Student: What surface of the target, a hypersensitive response-inducing protein from Leotiomycetes, does this 73-residue minibinder cover?

The target sequence is: MRLTTTTTTTSIFTLLLSTTSAAPAPQTTVTPGAPTPWSVTDFKFGCSPAGCTYDFSISGPFTGGVGPAFSTSCSGSDLQNKMVPCAKPEILANLVPTDKGLVLQVNRFEPQSNGDTAVMSGNATAAPSGEPAFESFTIEAHSYGVIIS

The starting binder is: NESNKERKARLRQEIKNVTEMIEMASDMLTNALERLESGEGDAEETMEWIEFLLRILKVLMKQLKELKEELNQ

Computed backbone of the complex, before any changes:
Amino acid sequence: MRLTTTTTTTSIFTLLLSTTSAAPAPQTTVTPGAPTPWSVTDFKFGCSPAGCTYDFSISGPFTGGVGPAFSTSCSGSDLQNKMVPCAKPEILANLVPTDKGLVLQVNRFEPQSNGDTAVMSGNATAAPSGEPAFESFTIEAHSYGVIIS
Amino acid sequence: NESNKERKARLRQEIKNVTEMIEMASDMLTNALERLESGEGDAEETMEWIEFLLRILKVLMKQLKELKEELNQ
């Protein structure tokens, strides 16, 4: 008997290799360098003859092993013209006038358990030219750099 | 894999980023010293923050030196 056609065994192995999931879960989650939403609320901006001032609250979620969630308040003026620490001093803010409006810039220094420090950065238009300031908005933060100890 | 032109462009961007981080940490240090002088906040927490800032400035300055040396290779 010349029944050397044992191809049936090969078919079984092929079926086992085809059992993987067809689609991953929707992916907006944490990857190194992925944007992280920071929520700005209660944004207030006002001007007087002495200058313009701003204040706001900001919070951010846990960013995939980069750092813990945070919440703080920030304030400043157009006279500062630089990043100024918030109530939590590892968070800095500046309101930058541009030809398109007022841009809020926020940086966060995040010490990590491995001794490194992540620097996260983001900006958003807080007040478009010729329009009132937004009271709340999102900053999409991204990795600016890592300080390796 | 990376061309010499691409390598130098990357190194220049990294030098720019490290320089900006040094400037931010320096401004944070100035602010922390001002908080100590004015008595704003908890002095012990502010001193710990200053120590941290001095440590990361030392690391950043070393990193900047190494990047500048690599750019010239």

Tutor: Two binder helices lie across a largely hydrophobic face of strands and its neighboring loops. The first covers the target's Leu92, Phe109, Val119 and Tyr144 and reaches Pro85 and Cys86. The second runs from the target's Pro89 and Glu90 past Pro111 to Ile147. All structures and outcomes here are computed, with no binder made or tested.

Student: What happens with asparagine 31 to isoleucine and leucine 60 to valine in the binder?

Tutor: The pair ranks far worse than the start, which remains the template, meaning the best design so far. Asn31 originally rests on the target's Pro85, and Leu60 on its Ile147. The variant has no reliable placement. Both new side chains branch near the backbone, which may suit helices poorly, but neither can be singled out.

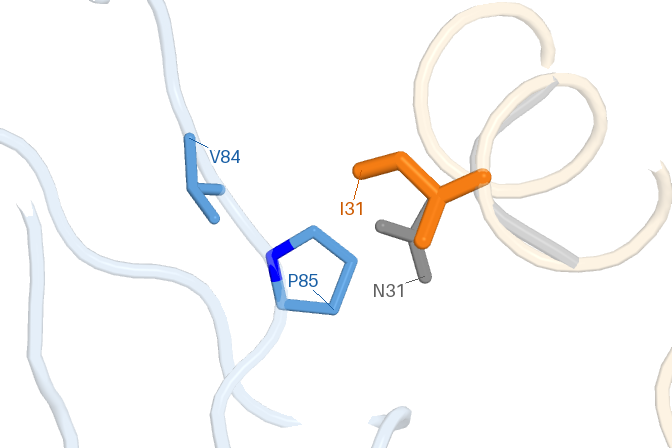
Asparagine 31 to isoleucine, overlaid on the earlier pose, with the old side chain gray, the new one orange and the target's Val84 and Pro85 blue. Each close-up shows one of several predicted models, with close polar atoms joined by dashes; the discussion ignores those that don't recur across predictions.

Student: And phenylalanine 52 to leucine with glutamine 63 to leucine, both in the second helix?

Tutor: This step comes out far behind in the prediction. The template's Phe52 lies against the target's Pro111, while Gln63 has no lasting contact. Aromatic rings pack well on proline, so losing the ring may matter, though the variant's position is too uncertain to tell.

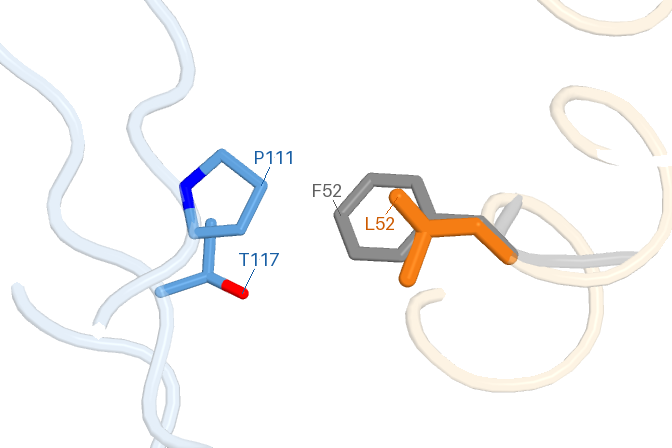
Phenylalanine 52 to leucine, overlaid on the earlier pose beside the target's Pro111 and Thr117.

Student: What about asparagine 17 to valine, in the first helix?

Tutor: The modelled interface improves greatly, and this becomes the template. Both side chains touch the target's Tyr144, and the binder's Met28 gains contact with the target's Glu90. A nonpolar group may suit the tyrosine ring better than an amide, but the contacts hardly explain so large a gain.

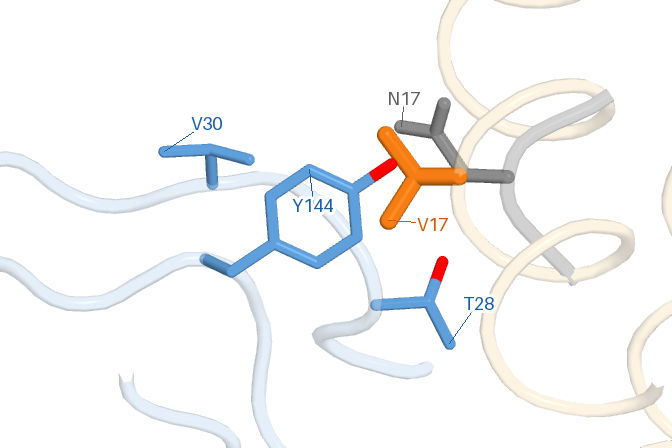
Asparagine 17 to valine, near the target's Thr28, Val30 and Tyr144.

Student: How does methionine 28 to phenylalanine fare, further along that helix?

Tutor: It is predicted to be very damaging. Met28 fits among the target's Glu90, Leu92 and Phe109. The ring also reaches the target's Ile91, Asn107 and Arg108, but the binder moves. Its Arg35 loses hydrogen bonds to the target backbone at Cys86 and Ala87, and its Trp49 leaves the target's Pro89. The rigid ring seems to fit only at its neighbors' expense.

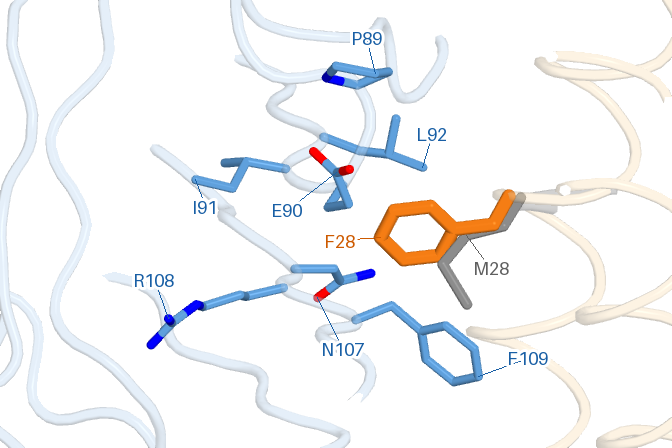
Methionine 28 to phenylalanine in the new pose, among the target's Glu90, Leu92, Asn107 and Phe109.

Student: What comes of methionine 21 to phenylalanine with phenylalanine 52 to tyrosine?

Tutor: The design ranks better, and both substitutions enter the template. In the first helix, Phe21 keeps methionine's contacts with the target's Val119, Tyr144 and Ile147 and adds Gly145, whose lack of a side chain may leave room for a ring. Tyr52 stays on the target's Pro111 and hydrogen bonds to its Thr117, which Phe52 only touches. Either change, or both, could supply the gain.

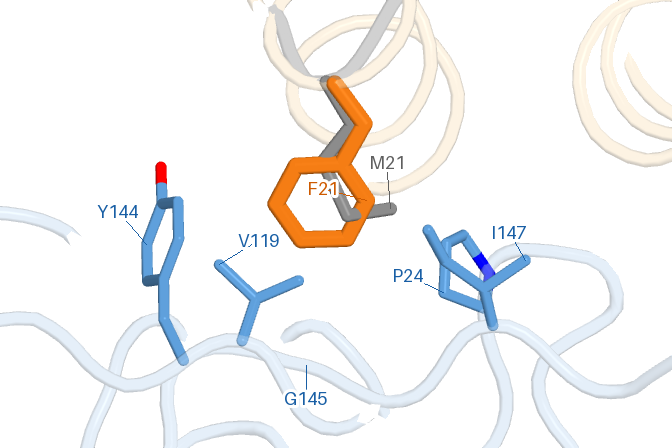
Methionine 21 to phenylalanine in the new pose, with the target's Val119, Tyr144, Gly145 and Ile147.

Student: And phenylalanine 21 to tyrosine with aspartate 27 to tyrosine?

Tutor: That comes out behind in the prediction. The binder shifts, and Tyr21 lacks the contact with the target's Gly145. In the same helix, Asp27's salt bridge to the target's Lys82 gives way to simple packing by tyrosine. This step cannot separate the two effects.

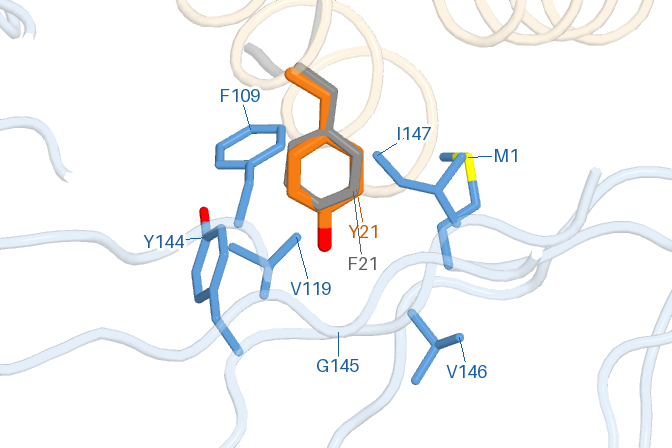
Phenylalanine 21 to tyrosine, near the target's Val119, Tyr144, Gly145 and Ile147.

Student: What does methionine 28 to phenylalanine do in the present template?

Tutor: The modelled interface deteriorates sharply again. The ring adds the target's Pro89, Ile91 and Arg108 to methionine's contacts, but the binder is displaced. Its Met24 leaves the target's Met83 and Leu92, and its Asp27 loses the salt bridge. Touching more residues at one position need not help the whole.

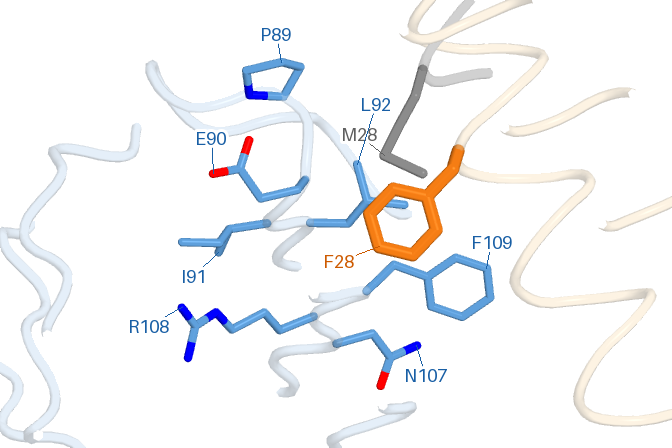
Methionine 28 to phenylalanine, with the target's Pro89, Ile91, Arg108 and Phe109.

Student: What about arginine 35 to glycine with leucine 60 to phenylalanine?

Tutor: Together they rank far worse, with no dependable pose. Glycine removes the first-helix side chain that bonds to the target backbone at Cys86 and Ala87, and it tends to loosen helices. Phenylalanine may also be too bulky where Leu60 meets the target's Ile147.

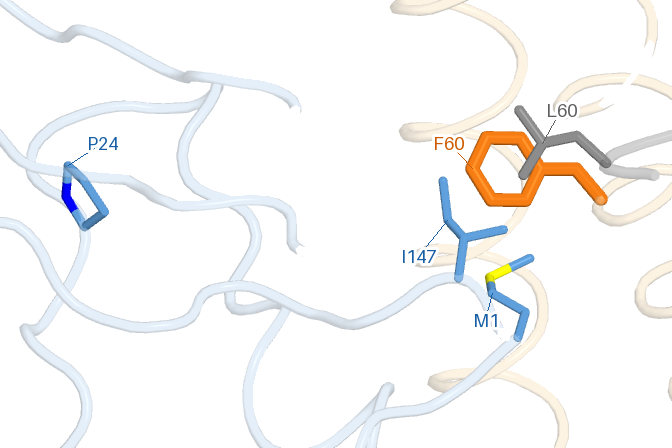
Leucine 60 to phenylalanine, near the target's Met1, Pro24 and Ile147.

Student: And tryptophan 49 to aspartate, in the second helix?

Tutor: This is predicted to be severely damaging. Trp49 covers the target's loop residues Pro89 and Glu90, and the variant cannot be placed with confidence. Aspartate probably gives up that broad packing while bringing a negative charge near the glutamate.

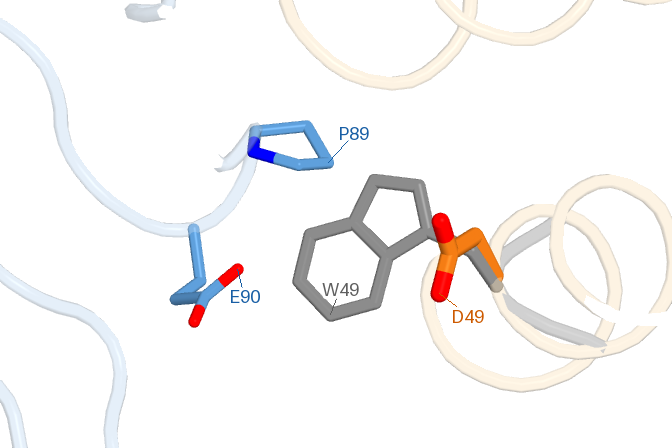
Tryptophan 49 to aspartate, overlaid on the earlier pose beside the target's Pro89 and Glu90.

Student: What does phenylalanine 21 to tyrosine do alone?

Tutor: It comes out far behind in the prediction. Tyr21 keeps the target's Tyr144 and Ile147 but loses Val119 and Gly145. As the binder moves, its Met24 leaves the target's Leu92 and its Ile56 leaves the target's Phe109. Only a hydroxyl is added, which suggests this nonpolar patch accommodates it poorly.

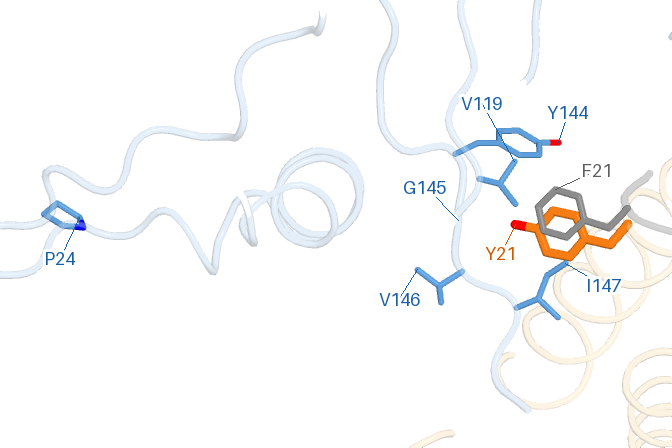
Phenylalanine 21 to tyrosine, with the target's Val119 and Tyr144 through Ile147.

Student: How about glutamate 2 to isoleucine?

Tutor: It is predicted to be tolerated, ranking about the same, so the template stays. The pose shifts, but this position lies in a loop at the binder's beginning, and neither side chain steadily touches the target.

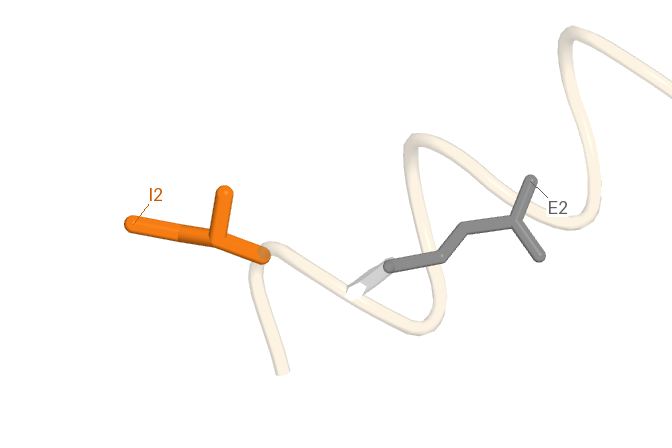
Glutamate 2 to isoleucine in the new pose, with no target residue close enough to draw.

Student: And methionine 28 to leucine with leucine 60 to alanine?

Tutor: That design ranks far worse, and its placement is uncertain. Branched leucine may not follow methionine's path among the target's Glu90, Leu92 and Phe109, while alanine may be too short to reach the target's Ile147. Either could be responsible.

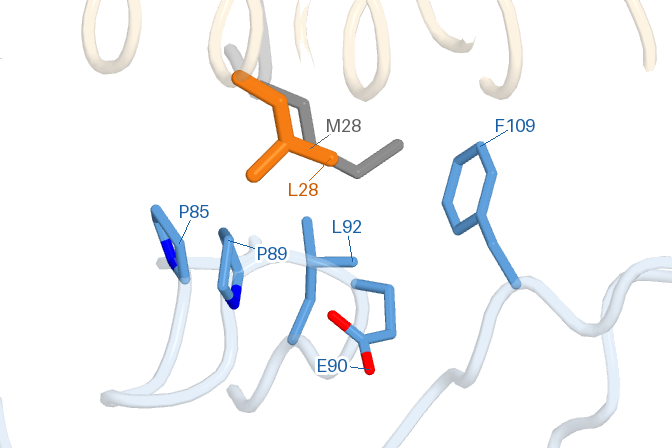
Methionine 28 to leucine, near the target's Glu90, Leu92 and Phe109.

Student: What follows from methionine 24 to leucine with aspartate 27 to isoleucine?

Tutor: The modelled interface improves, and the template takes both. The pose shifts, with Leu24 keeping the target's Met83 and Phe109 but giving up Leu92 and Asn107. Ile27 trades the salt bridge to the target's Lys82 for packing against its Met83 and Pro85. Nonpolar cover there plausibly outweighs the lost charge pair, though neither substitution is seen alone.

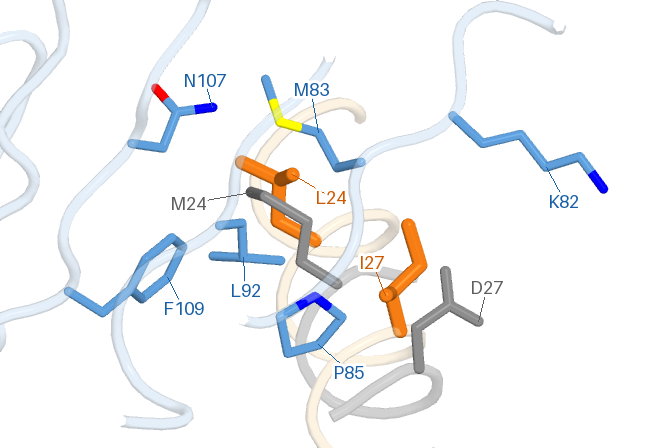
Methionine 24 to leucine and aspartate 27 to isoleucine, with the target's Lys82, Met83, Pro85 and Phe109.

Student: What about glutamine 63 to serine?

Tutor: The ranking is essentially unchanged, and glutamine stays. In this template Gln63 touches the target's Pro26. The shorter serine loses that contact and the binder shifts, so the contact appears to contribute little.

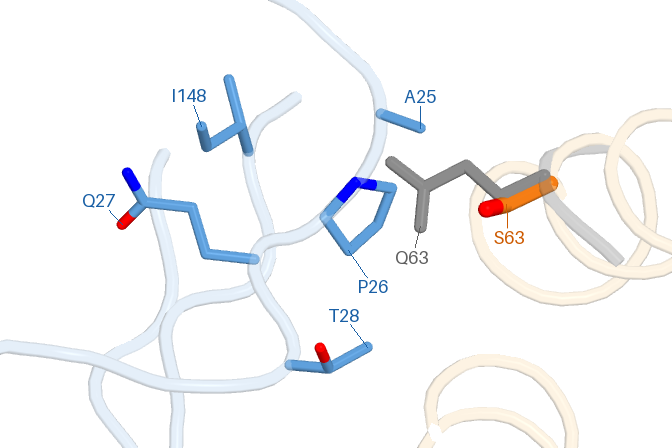
Glutamine 63 to serine, near the target's Pro26, Gln27 and Ile148.

Student: How does tryptophan 49 to aspartate fare in this template?

Tutor: Once more it ranks far worse, without a trustworthy pose. The changes in the first helix apparently cannot make up for removing the large ring from the target's Pro89 and Glu90.

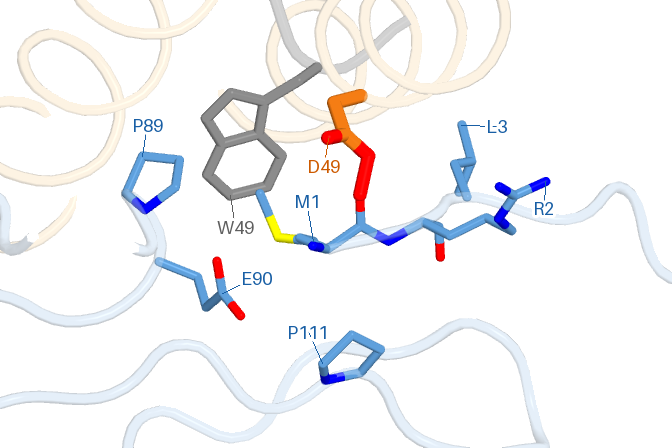
Tryptophan 49 to aspartate, with the target's Pro89, Glu90 and Pro111.

Student: And methionine 28 to phenylalanine with glutamate 66 to leucine?

Tutor: The pair falls far behind in the prediction, and no clear pose emerges. Met28 sits against the target's Glu90, Leu92 and Phe109, whereas Glu66, in the second helix, has no steady contact. Earlier steps make the ring the likelier cause, without clearing Leu66.

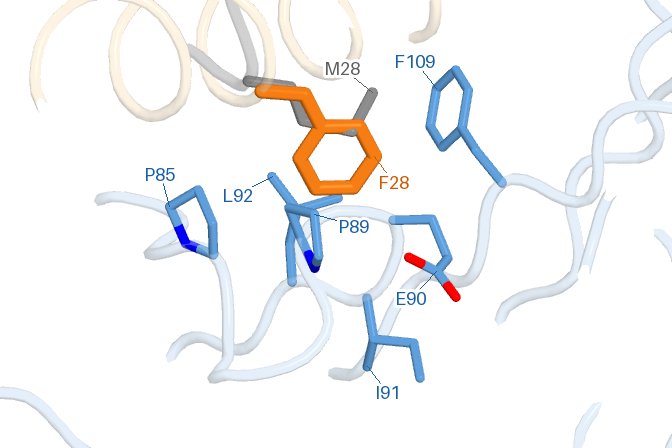
Methionine 28 to phenylalanine, overlaid on the earlier pose near the target's Glu90, Leu92 and Phe109.

Student: Which design is best overall?

Tutor: The template carrying Val17, Phe21, Leu24, Ile27 and Tyr52. It ranks far better than the start, and its interface is predicted with confidence.

Its sequence is: NESNKERKARLRQEIKVVTEFIELASIMLTNALERLESGEGDAEETMEWIEYLLRILKVLMKQLKELKEELNQ

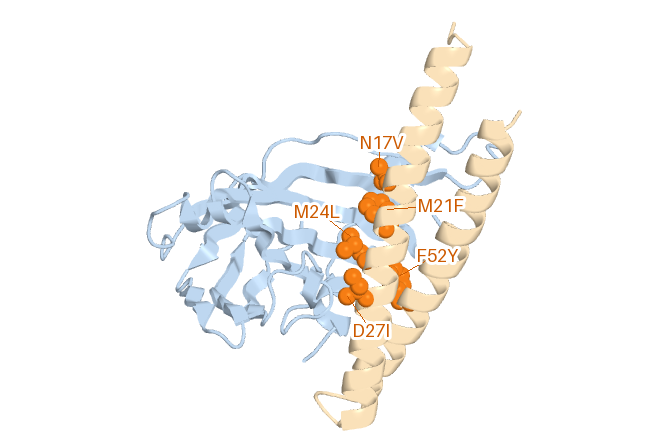
The final complex, with the target pale blue, the binder pale orange and side chains that differ from the start as orange spheres.

Student: So what does this target want from a binder?

Tutor: The predictions favor a mostly nonpolar face with a few well-placed hydrogen bonds. On the first helix, that means Phe21 over the target's Val119 and Gly145, aliphatic Leu24 and Ile27 around its Met83, and flexible Met28 by its Leu92 and Phe109. Valine is favored over asparagine at 17, although it makes no steady contact in the final model. The binder's Glu20 hydrogen bonds to the target's Tyr144, and Arg35 to the target's loop backbone.

On the second helix, they favor aromatic rings on the target's prolines: Trp49 on Pro89, and Tyr52 on Pro111 with a hydrogen bond to Thr117. Leucine at 60, against the target's Ile147, seems worth keeping, though it only ever changes alongside another residue.

They disfavor phenylalanine at binder position 28, tyrosine at 21 and aspartate at 49, and they give no reward for extra local contacts that pull the rest of the binder out of place.